User: The target is a predicted nucleotide-binding protein from Methanopyri, related to universal stress protein UspA: MTRYVVLLDGSEASFEALEHALEEADEVIGVYLIDCRAFKGLNEDMARALEEFMRQEAELIRETVEKRGAEFEIVRGEGPEAVMEYAREVGADAVVVGVGHIPRFEDITFRRGIEGHVRDVPVVLVPSR

The starting minibinder is: MSEFERIMRKLEELERRLSPEDREIARILIEILERIQKYRGSERFEKLKNGLKEFIRHFNNPEVKELLEELVEVIEEER

This is the structural model for those sequences.
């Protein structure tokens, strides 16, 4: 049983990555990252409002993802590392990312290649068409 | 170019002059607003419109707030 996690931000590239994953894996979990780094420096009311706005987008994405036969989860954390931790916890065989259209997830690619310490879950890059 | 696109371009130009905090927020809003255009006229889009109205209540930068308010008016008129 192959399980992929797909990073989704609602972009066309991320949905192309979802389509690729659905063709290749037995189970697909779409993940929307609420990156708490975006809340730094905001007053409490603004941070709450921004997170709620992001959650509303996530629910729109959920509807599309579930109609295509994948599961969907919202992951909240400090940057793309939270997605990699989630992927390891659920036993994913890869994390699938659309290239060039998810700016914050690009950090995972650099860290995997640079730090010498990366979670064992492979990252599959899907180029935009 | 639609009024929505015109206002979005103004937000993009303003982004470059904002404080780092306001710039990060503006970038997030711009990216989300661009991505959700395909849902216009749907219940999904109405939920996001309501979220935008909530955010506008709390936003302090007057130039960004004015553009966001204008954006909401355009969205409501294009129904």
């Amino acid at each position: 049983m192959t399980r992929y996690v797909v990073l989704l931000d609602g972009s066309e590239a991320s949905f192309e990555a979802l389509e690729h994953a659905l063709e290749e894996a037995d189970e697909v979990i779409g993940v929307y990252l609420i990156d708490c780094r975006a809340f730094k420096g905001l007053n409490e009311d603004m941070a709450r409002a921004l997170e709620e706005f992001m959650r509303q987008e996530a629910e729109l994405i959920r509807e599309t993802v579930e109609k295509r036969g994948a599961e969907f989860e919202i992951v909240r954390g400090e940057g793309p590392e939270a997605v990699m931790e989630y992927a390891r916890e659920v036993g994913a065989d890869a994390v699938v990312v659309g290239v060039g259209h998810i700016p914050r997830f690009e950090d995972i690619t650099f860290r995997r290649g640079i730090e010498g310490h990366v979670r064992d879950v492979p990252v599959v890059l899907v180029p935009s068409r | 170019m639609s009024e929505f696109e015109r206002i979005m371009r103004k937000l993009e130009e303003l982004e470059r002059r904002l404080s780092p905090e306001d710039r990060e927020i503006a970038r997030i809003l711009i990216e989300i607003l661009e991505r959700i255009q395909k849902y216009r006229g749907s219940e999904r889009f109405e939920k996001l419109k309501n979220g935008l109205k909530e955010f506008i209540r709390h936003f302090n930068n007057p130039e960004v707030k004015e553009l966001l308010e204008e954006l909401v008016e355009v969205i409501e008129e294009e129904r």

Where do they meet?

Model: The binder's second and third helices lie against a target helix bearing M46, F53, E57 and L60, and reach the target's D9–S11 loop. All structures and mutation effects here are computed, not measured.

User: Binder N60, in a loop, grazes target M46. What does N60Y do?

Model: It ranks worse, with no reliable binding pose. So faint an original contact doesn't explain why.

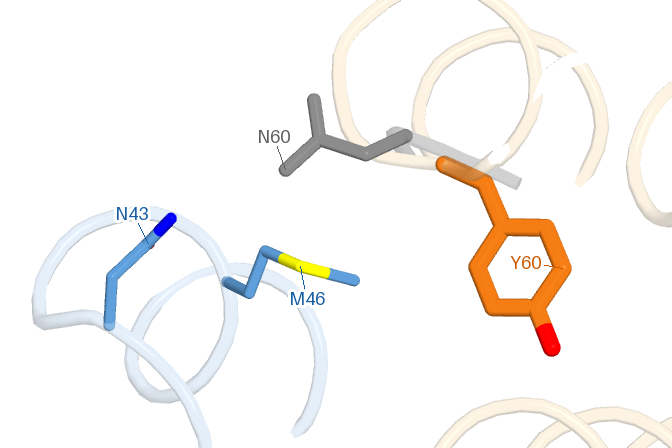
N60Y near target N43 and M46, with the old side chain gray, the new one orange and target residues blue. These views use one predicted model apiece and draw its polar contacts as dashes; only those that persist from model to model count as bonds in the text.

User: In the binder's second helix, I32 rests against target F53 and E57. What about I32H?

Model: The ranking holds steady. Histidine keeps F53 but not E57, and gains elsewhere, including binder K38's hydrogen bond to target G10's backbone, may offset the losses.

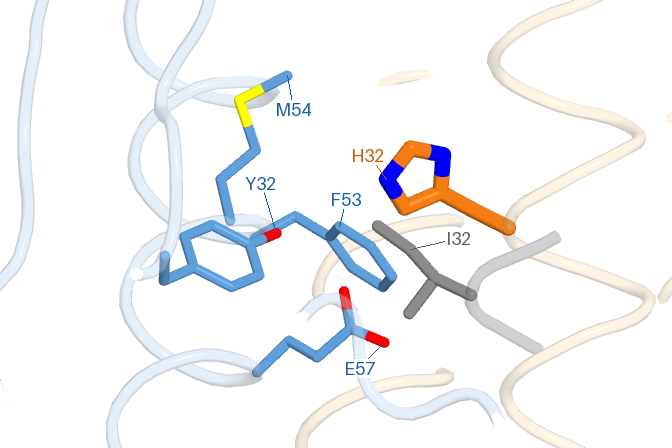
I32H with target Y32, F53, M54 and E57.

User: K47, in the binder's third helix, brushes target Q56. And K47F?

Model: It underperforms in silico and has no dependable pose. An aromatic ring may suit this polar edge poorly.

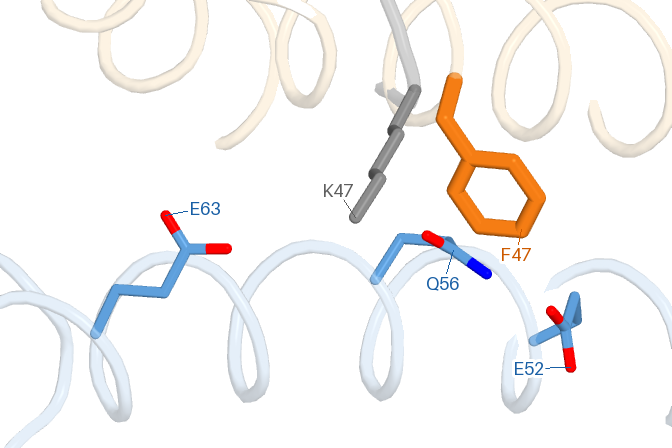
K47F overlaid on the earlier pose, with target E52, Q56 and E63.

User: Binder R35 lies along target D9–S11, hydrogen-bonds to D9's backbone and forms a salt bridge with E57. How does R35E fare?

Model: It ranks far worse, and the pose becomes uncertain. Glutamate cannot make those bonds, and the target's D9 and E57 probably repel it.

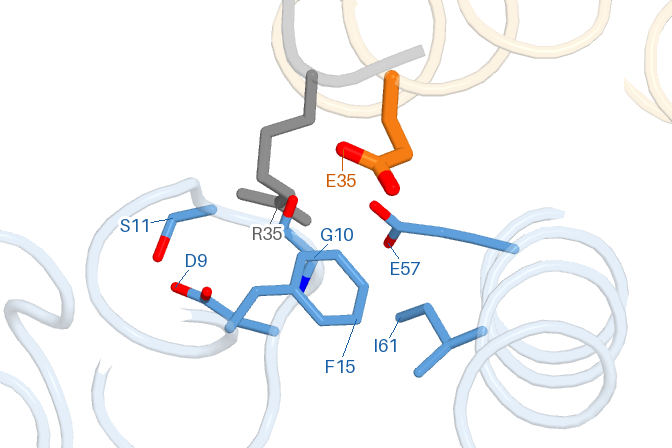
R35E overlaid on the earlier pose, with target D9, G10, S11 and E57.

User: Binder R44 touches target L60 and forms a salt bridge with E63. What happens with R44M?

Model: It is predicted to diminish binding, leaving no clear pose. Methionine keeps a long hydrophobic chain, so the charged, hydrogen-bonding tip is probably what is missed.

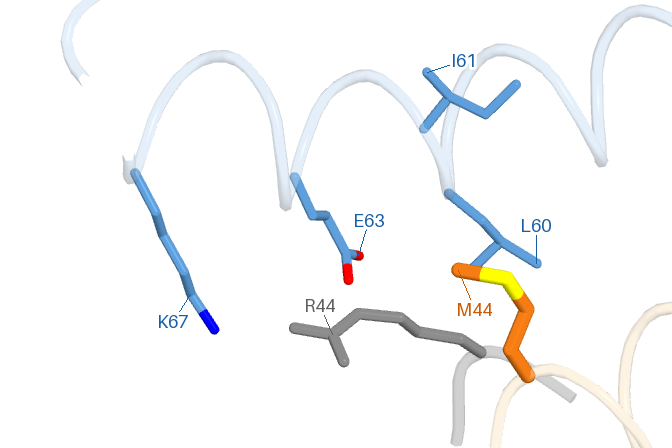
R44M with target L60, I61, E63 and K67.

User: Binder F55 covers target M46, A49 and L50. What about F55H?

Model: This variant ranks worse and has no trustworthy placement. A smaller, polar ring likely matches that hydrophobic patch less well.

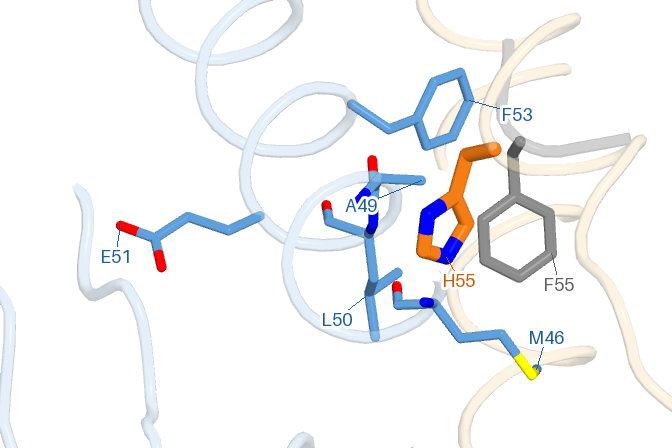
F55H overlaid on the earlier pose, with target M46, A49 and L50.

User: Back to binder R35, partner of target D9 and E57. And R35H?

Model: It underperforms badly in silico, without a settled pose. Histidine is short and mostly neutral, so both R35 variants suggest a need for arginine's reach and positive charge.

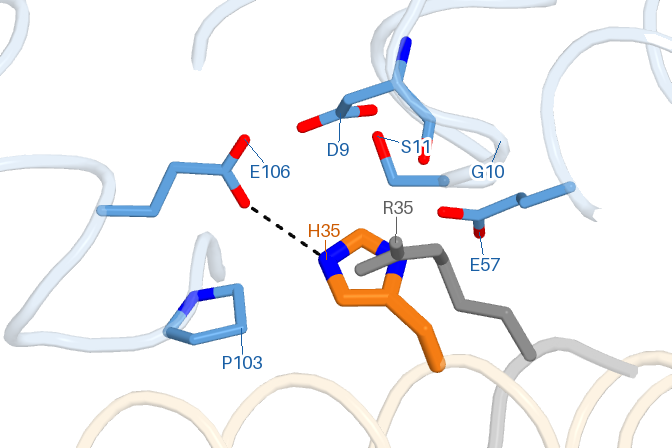
R35H with target D9, G10, S11 and E57.

User: Binder Y39 leans on target L60. What does Y39G do?

Model: The prediction is diminished binding, with no firm pose. Glycine removes the ring covering that leucine and may also loosen the binder's helix.

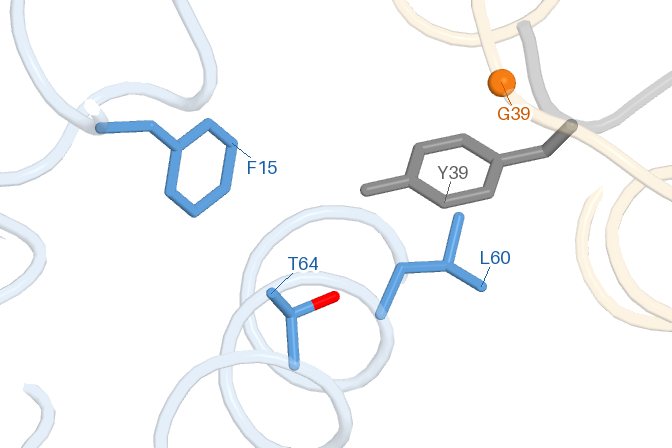
Y39G overlaid on the earlier pose, with target F15, L60 and T64.

User: Binder L29 sits against target F53. How about L29Q?

Model: It ranks worse, and its placement is unreliable. A polar amide may disturb the hydrophobic packing beside that ring or within the binder.

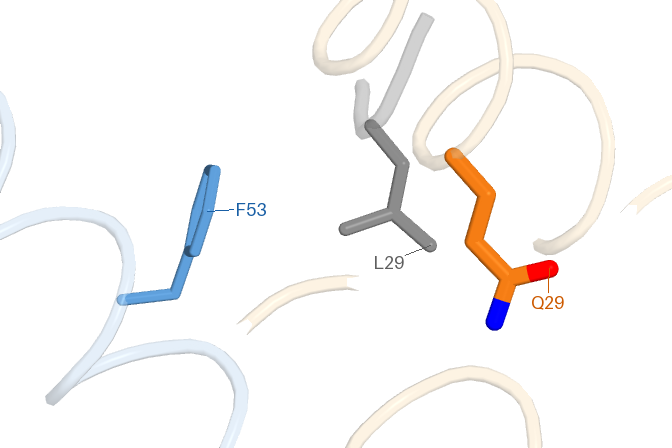
L29Q with target F53.

User: Binder E43, in the loop between the contacting helices, has no lasting target contact. What about E43H?

Model: It outperforms the start in silico and becomes the best design so far. H43 hydrogen-bonds to target E63, which glutamate may have repelled. The pose also shifts: binder K38 bonds to target G10's backbone and binder Y39 to E57, while binder L29 leaves F53 and binder R35 loses its D9 backbone bond. The new histidine bond may therefore be only part of the gain.

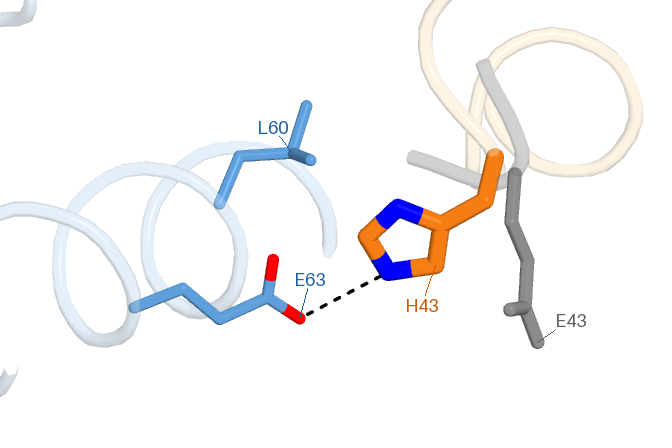
E43H with target L60 and E63.

User: On that design, binder loop residue F59 touches target M46. And F59L?

Model: Predicted binding is essentially unchanged, so F59 stays. Leucine only skims M46, but binder H58 now meets it, perhaps compensating.

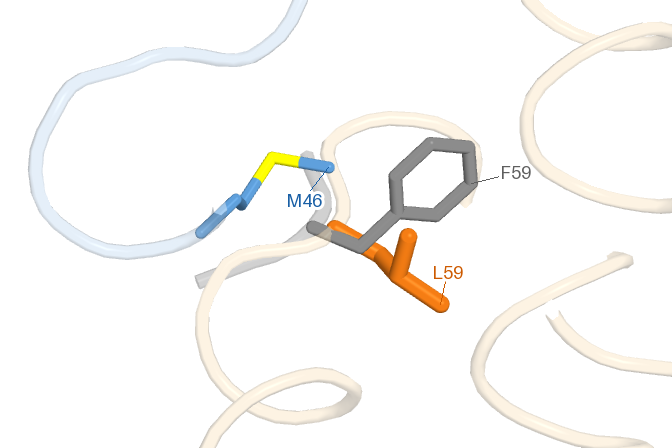
F59L with target M46.

User: L48, in the binder's third helix, lies against target F53, Q56 and E57. What does L48M do?

Model: It ranks far better and is carried forward. Methionine touches the same residues, while binder R44 adds packing against target Q56 and binder H58 against M46. The contacts hardly explain so large a gain, though a flexible, unbranched chain may fit more closely.

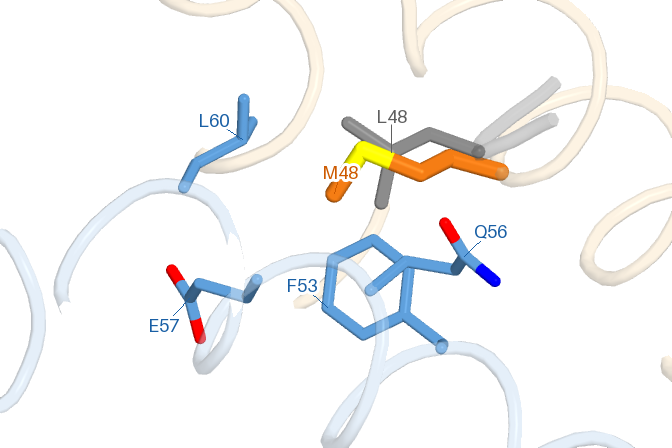
L48M with target F53, Q56, E57 and L60.

User: Binder E31 now forms a salt bridge with target R104. How does E31Y fare?

Model: It underperforms the best design so far in silico. Tyrosine lies against target P103 and R104 without the charge pairing, and its bulk may be awkward there.

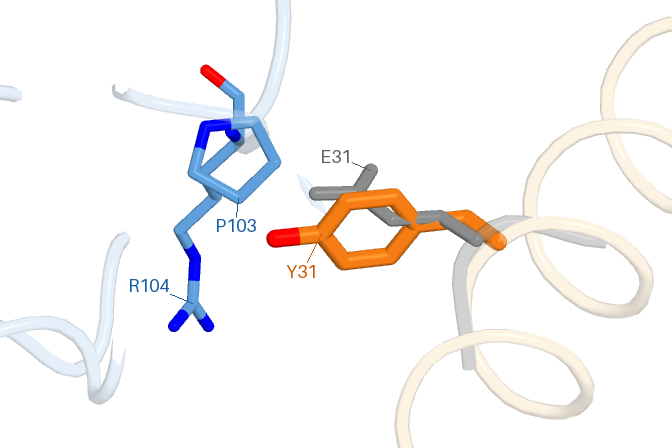
E31Y with target P103 and R104.

User: Binder I32 now touches target L50 and F53. What about I32M?

Model: It is predicted to boost binding, and is kept. Methionine retains both partners, while binder I28, R35 and F59 gain packing against target L42, F53 and M46, respectively. Its flexibility may let the neighbors settle in a way isoleucine and histidine do not.

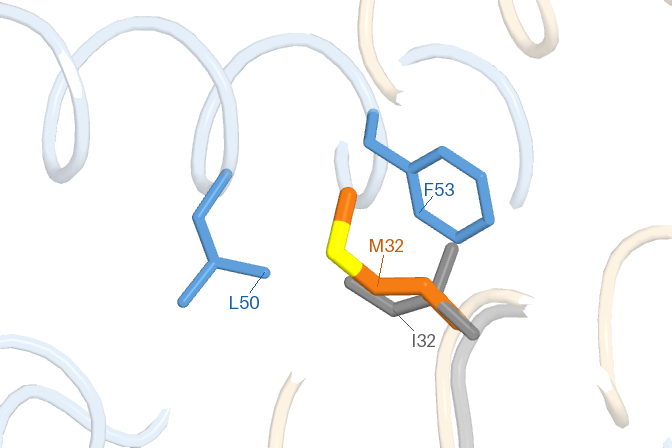
I32M with target L50 and F53.

User: Binder H58 contacts target D45 and M46. And H58N?

Model: It ranks about level, so H58 remains. Asparagine keeps only M46, suggesting that the D45 contact matters little.

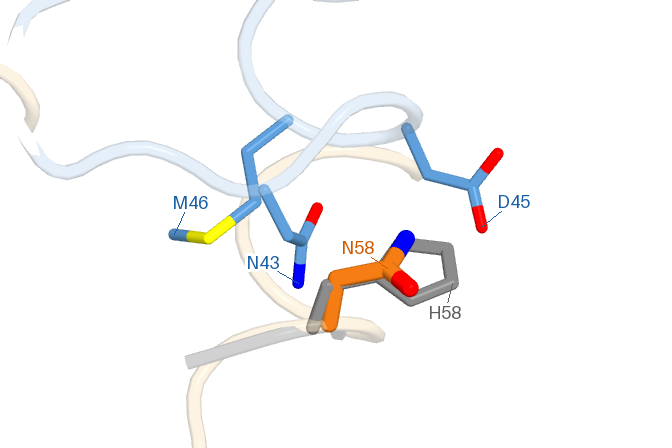
H58N with target N43, D45 and M46.

User: Binder R44 now hydrogen-bonds to target Q56 and lies along Q56, E59 and L60. What does R44H do?

Model: It ranks worse. H44 bonds to target Q56 and E63, but binder H43 loses its own E63 bond and binder S42 leaves L60. As with methionine, losing a long, positive side chain near the target's glutamates probably costs something.

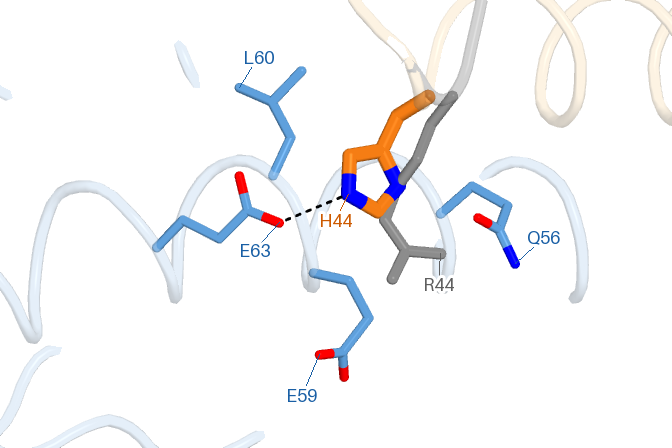
R44H with target Q56, E59, L60 and E63.

User: Binder E31 still pairs with target R104. How about E31D?

Model: It makes no real difference in silico, and E31 is retained. The shorter aspartate has no steady target contact, so the salt bridge seems dispensable. That points to tyrosine's bulk or missing negative charge as the trouble with E31Y.

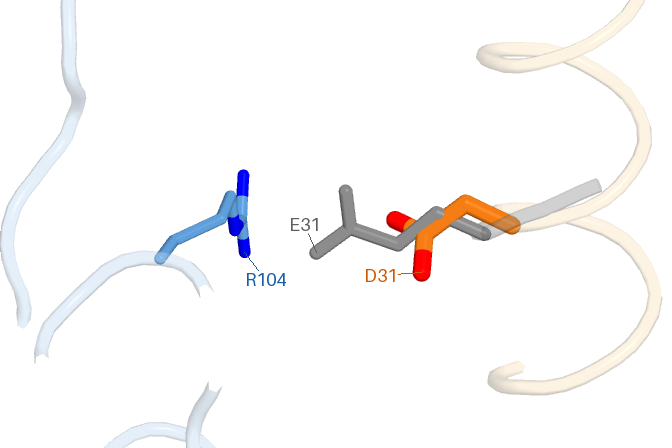
E31D with target R104.

User: G51, in the binder's third helix, is just within reach of target A49. What happens with G51A?

Model: It outperforms the best design so far in silico and is adopted. Alanine nestles against target E52 and F53, and binder L52 also reaches F53, although the binder loses some contact with A49 and M46. The methyl group probably fills a gap and steadies the helix.

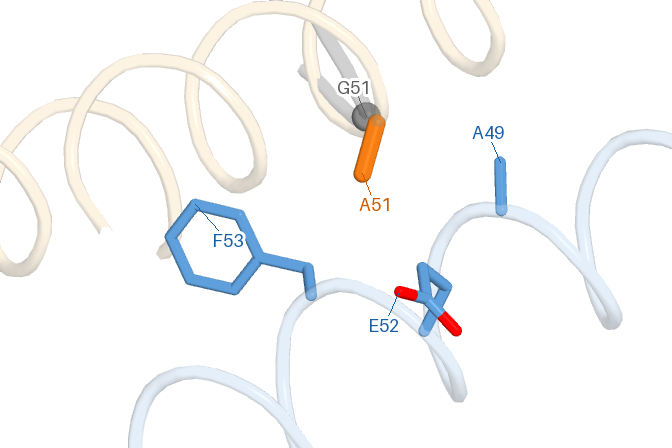
G51A with target A49, E52 and F53.

User: Which design is best overall?

Model: The one combining E43H, L48M, I32M and G51A, which ranks far better than the start and has a confidently predicted interface: MSEFERIMRKLEELERRLSPEDREIARILIEMLERIQKYRGSHRFEKMKNALKEFIRHFNNPEVKELLEELVEVIEEER

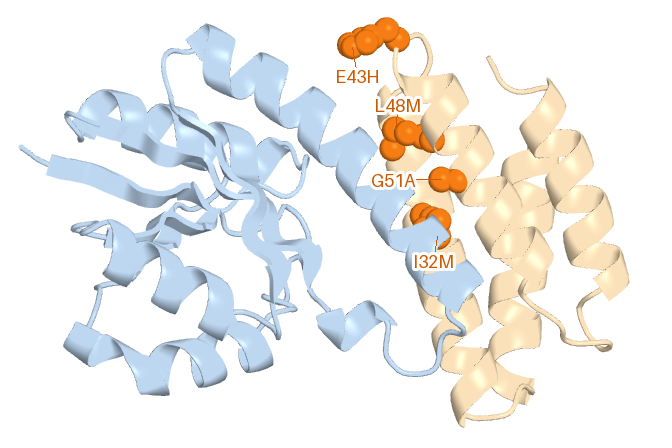
The final complex, with the target pale blue, the binder pale orange and the changed side chains as orange spheres.

User: What does this target want from a binder?

Model: The predictions favor hydrophobic packing around target F53, with flexible methionines at binder positions 32 and 48 and a small alanine at 51. Beside it, they favor binder F55 over target M46 and L50, and binder Y39 over L60.

Around that center, they favor positive or hydrogen-bonding partners for the target's acidic residues: binder R35 for D9 and E57, R44 near Q56 and E59, and H43 for E63. Binder positions 58 and 59 tolerate the smaller residues tried, and 31 tolerates aspartate.

Above all, they argue against replacing binder R35. They also disfavor polar residues at binder 29 and 55, glycine at 39, methionine or histidine at 44, and bulky aromatics at 31, 47 and 60.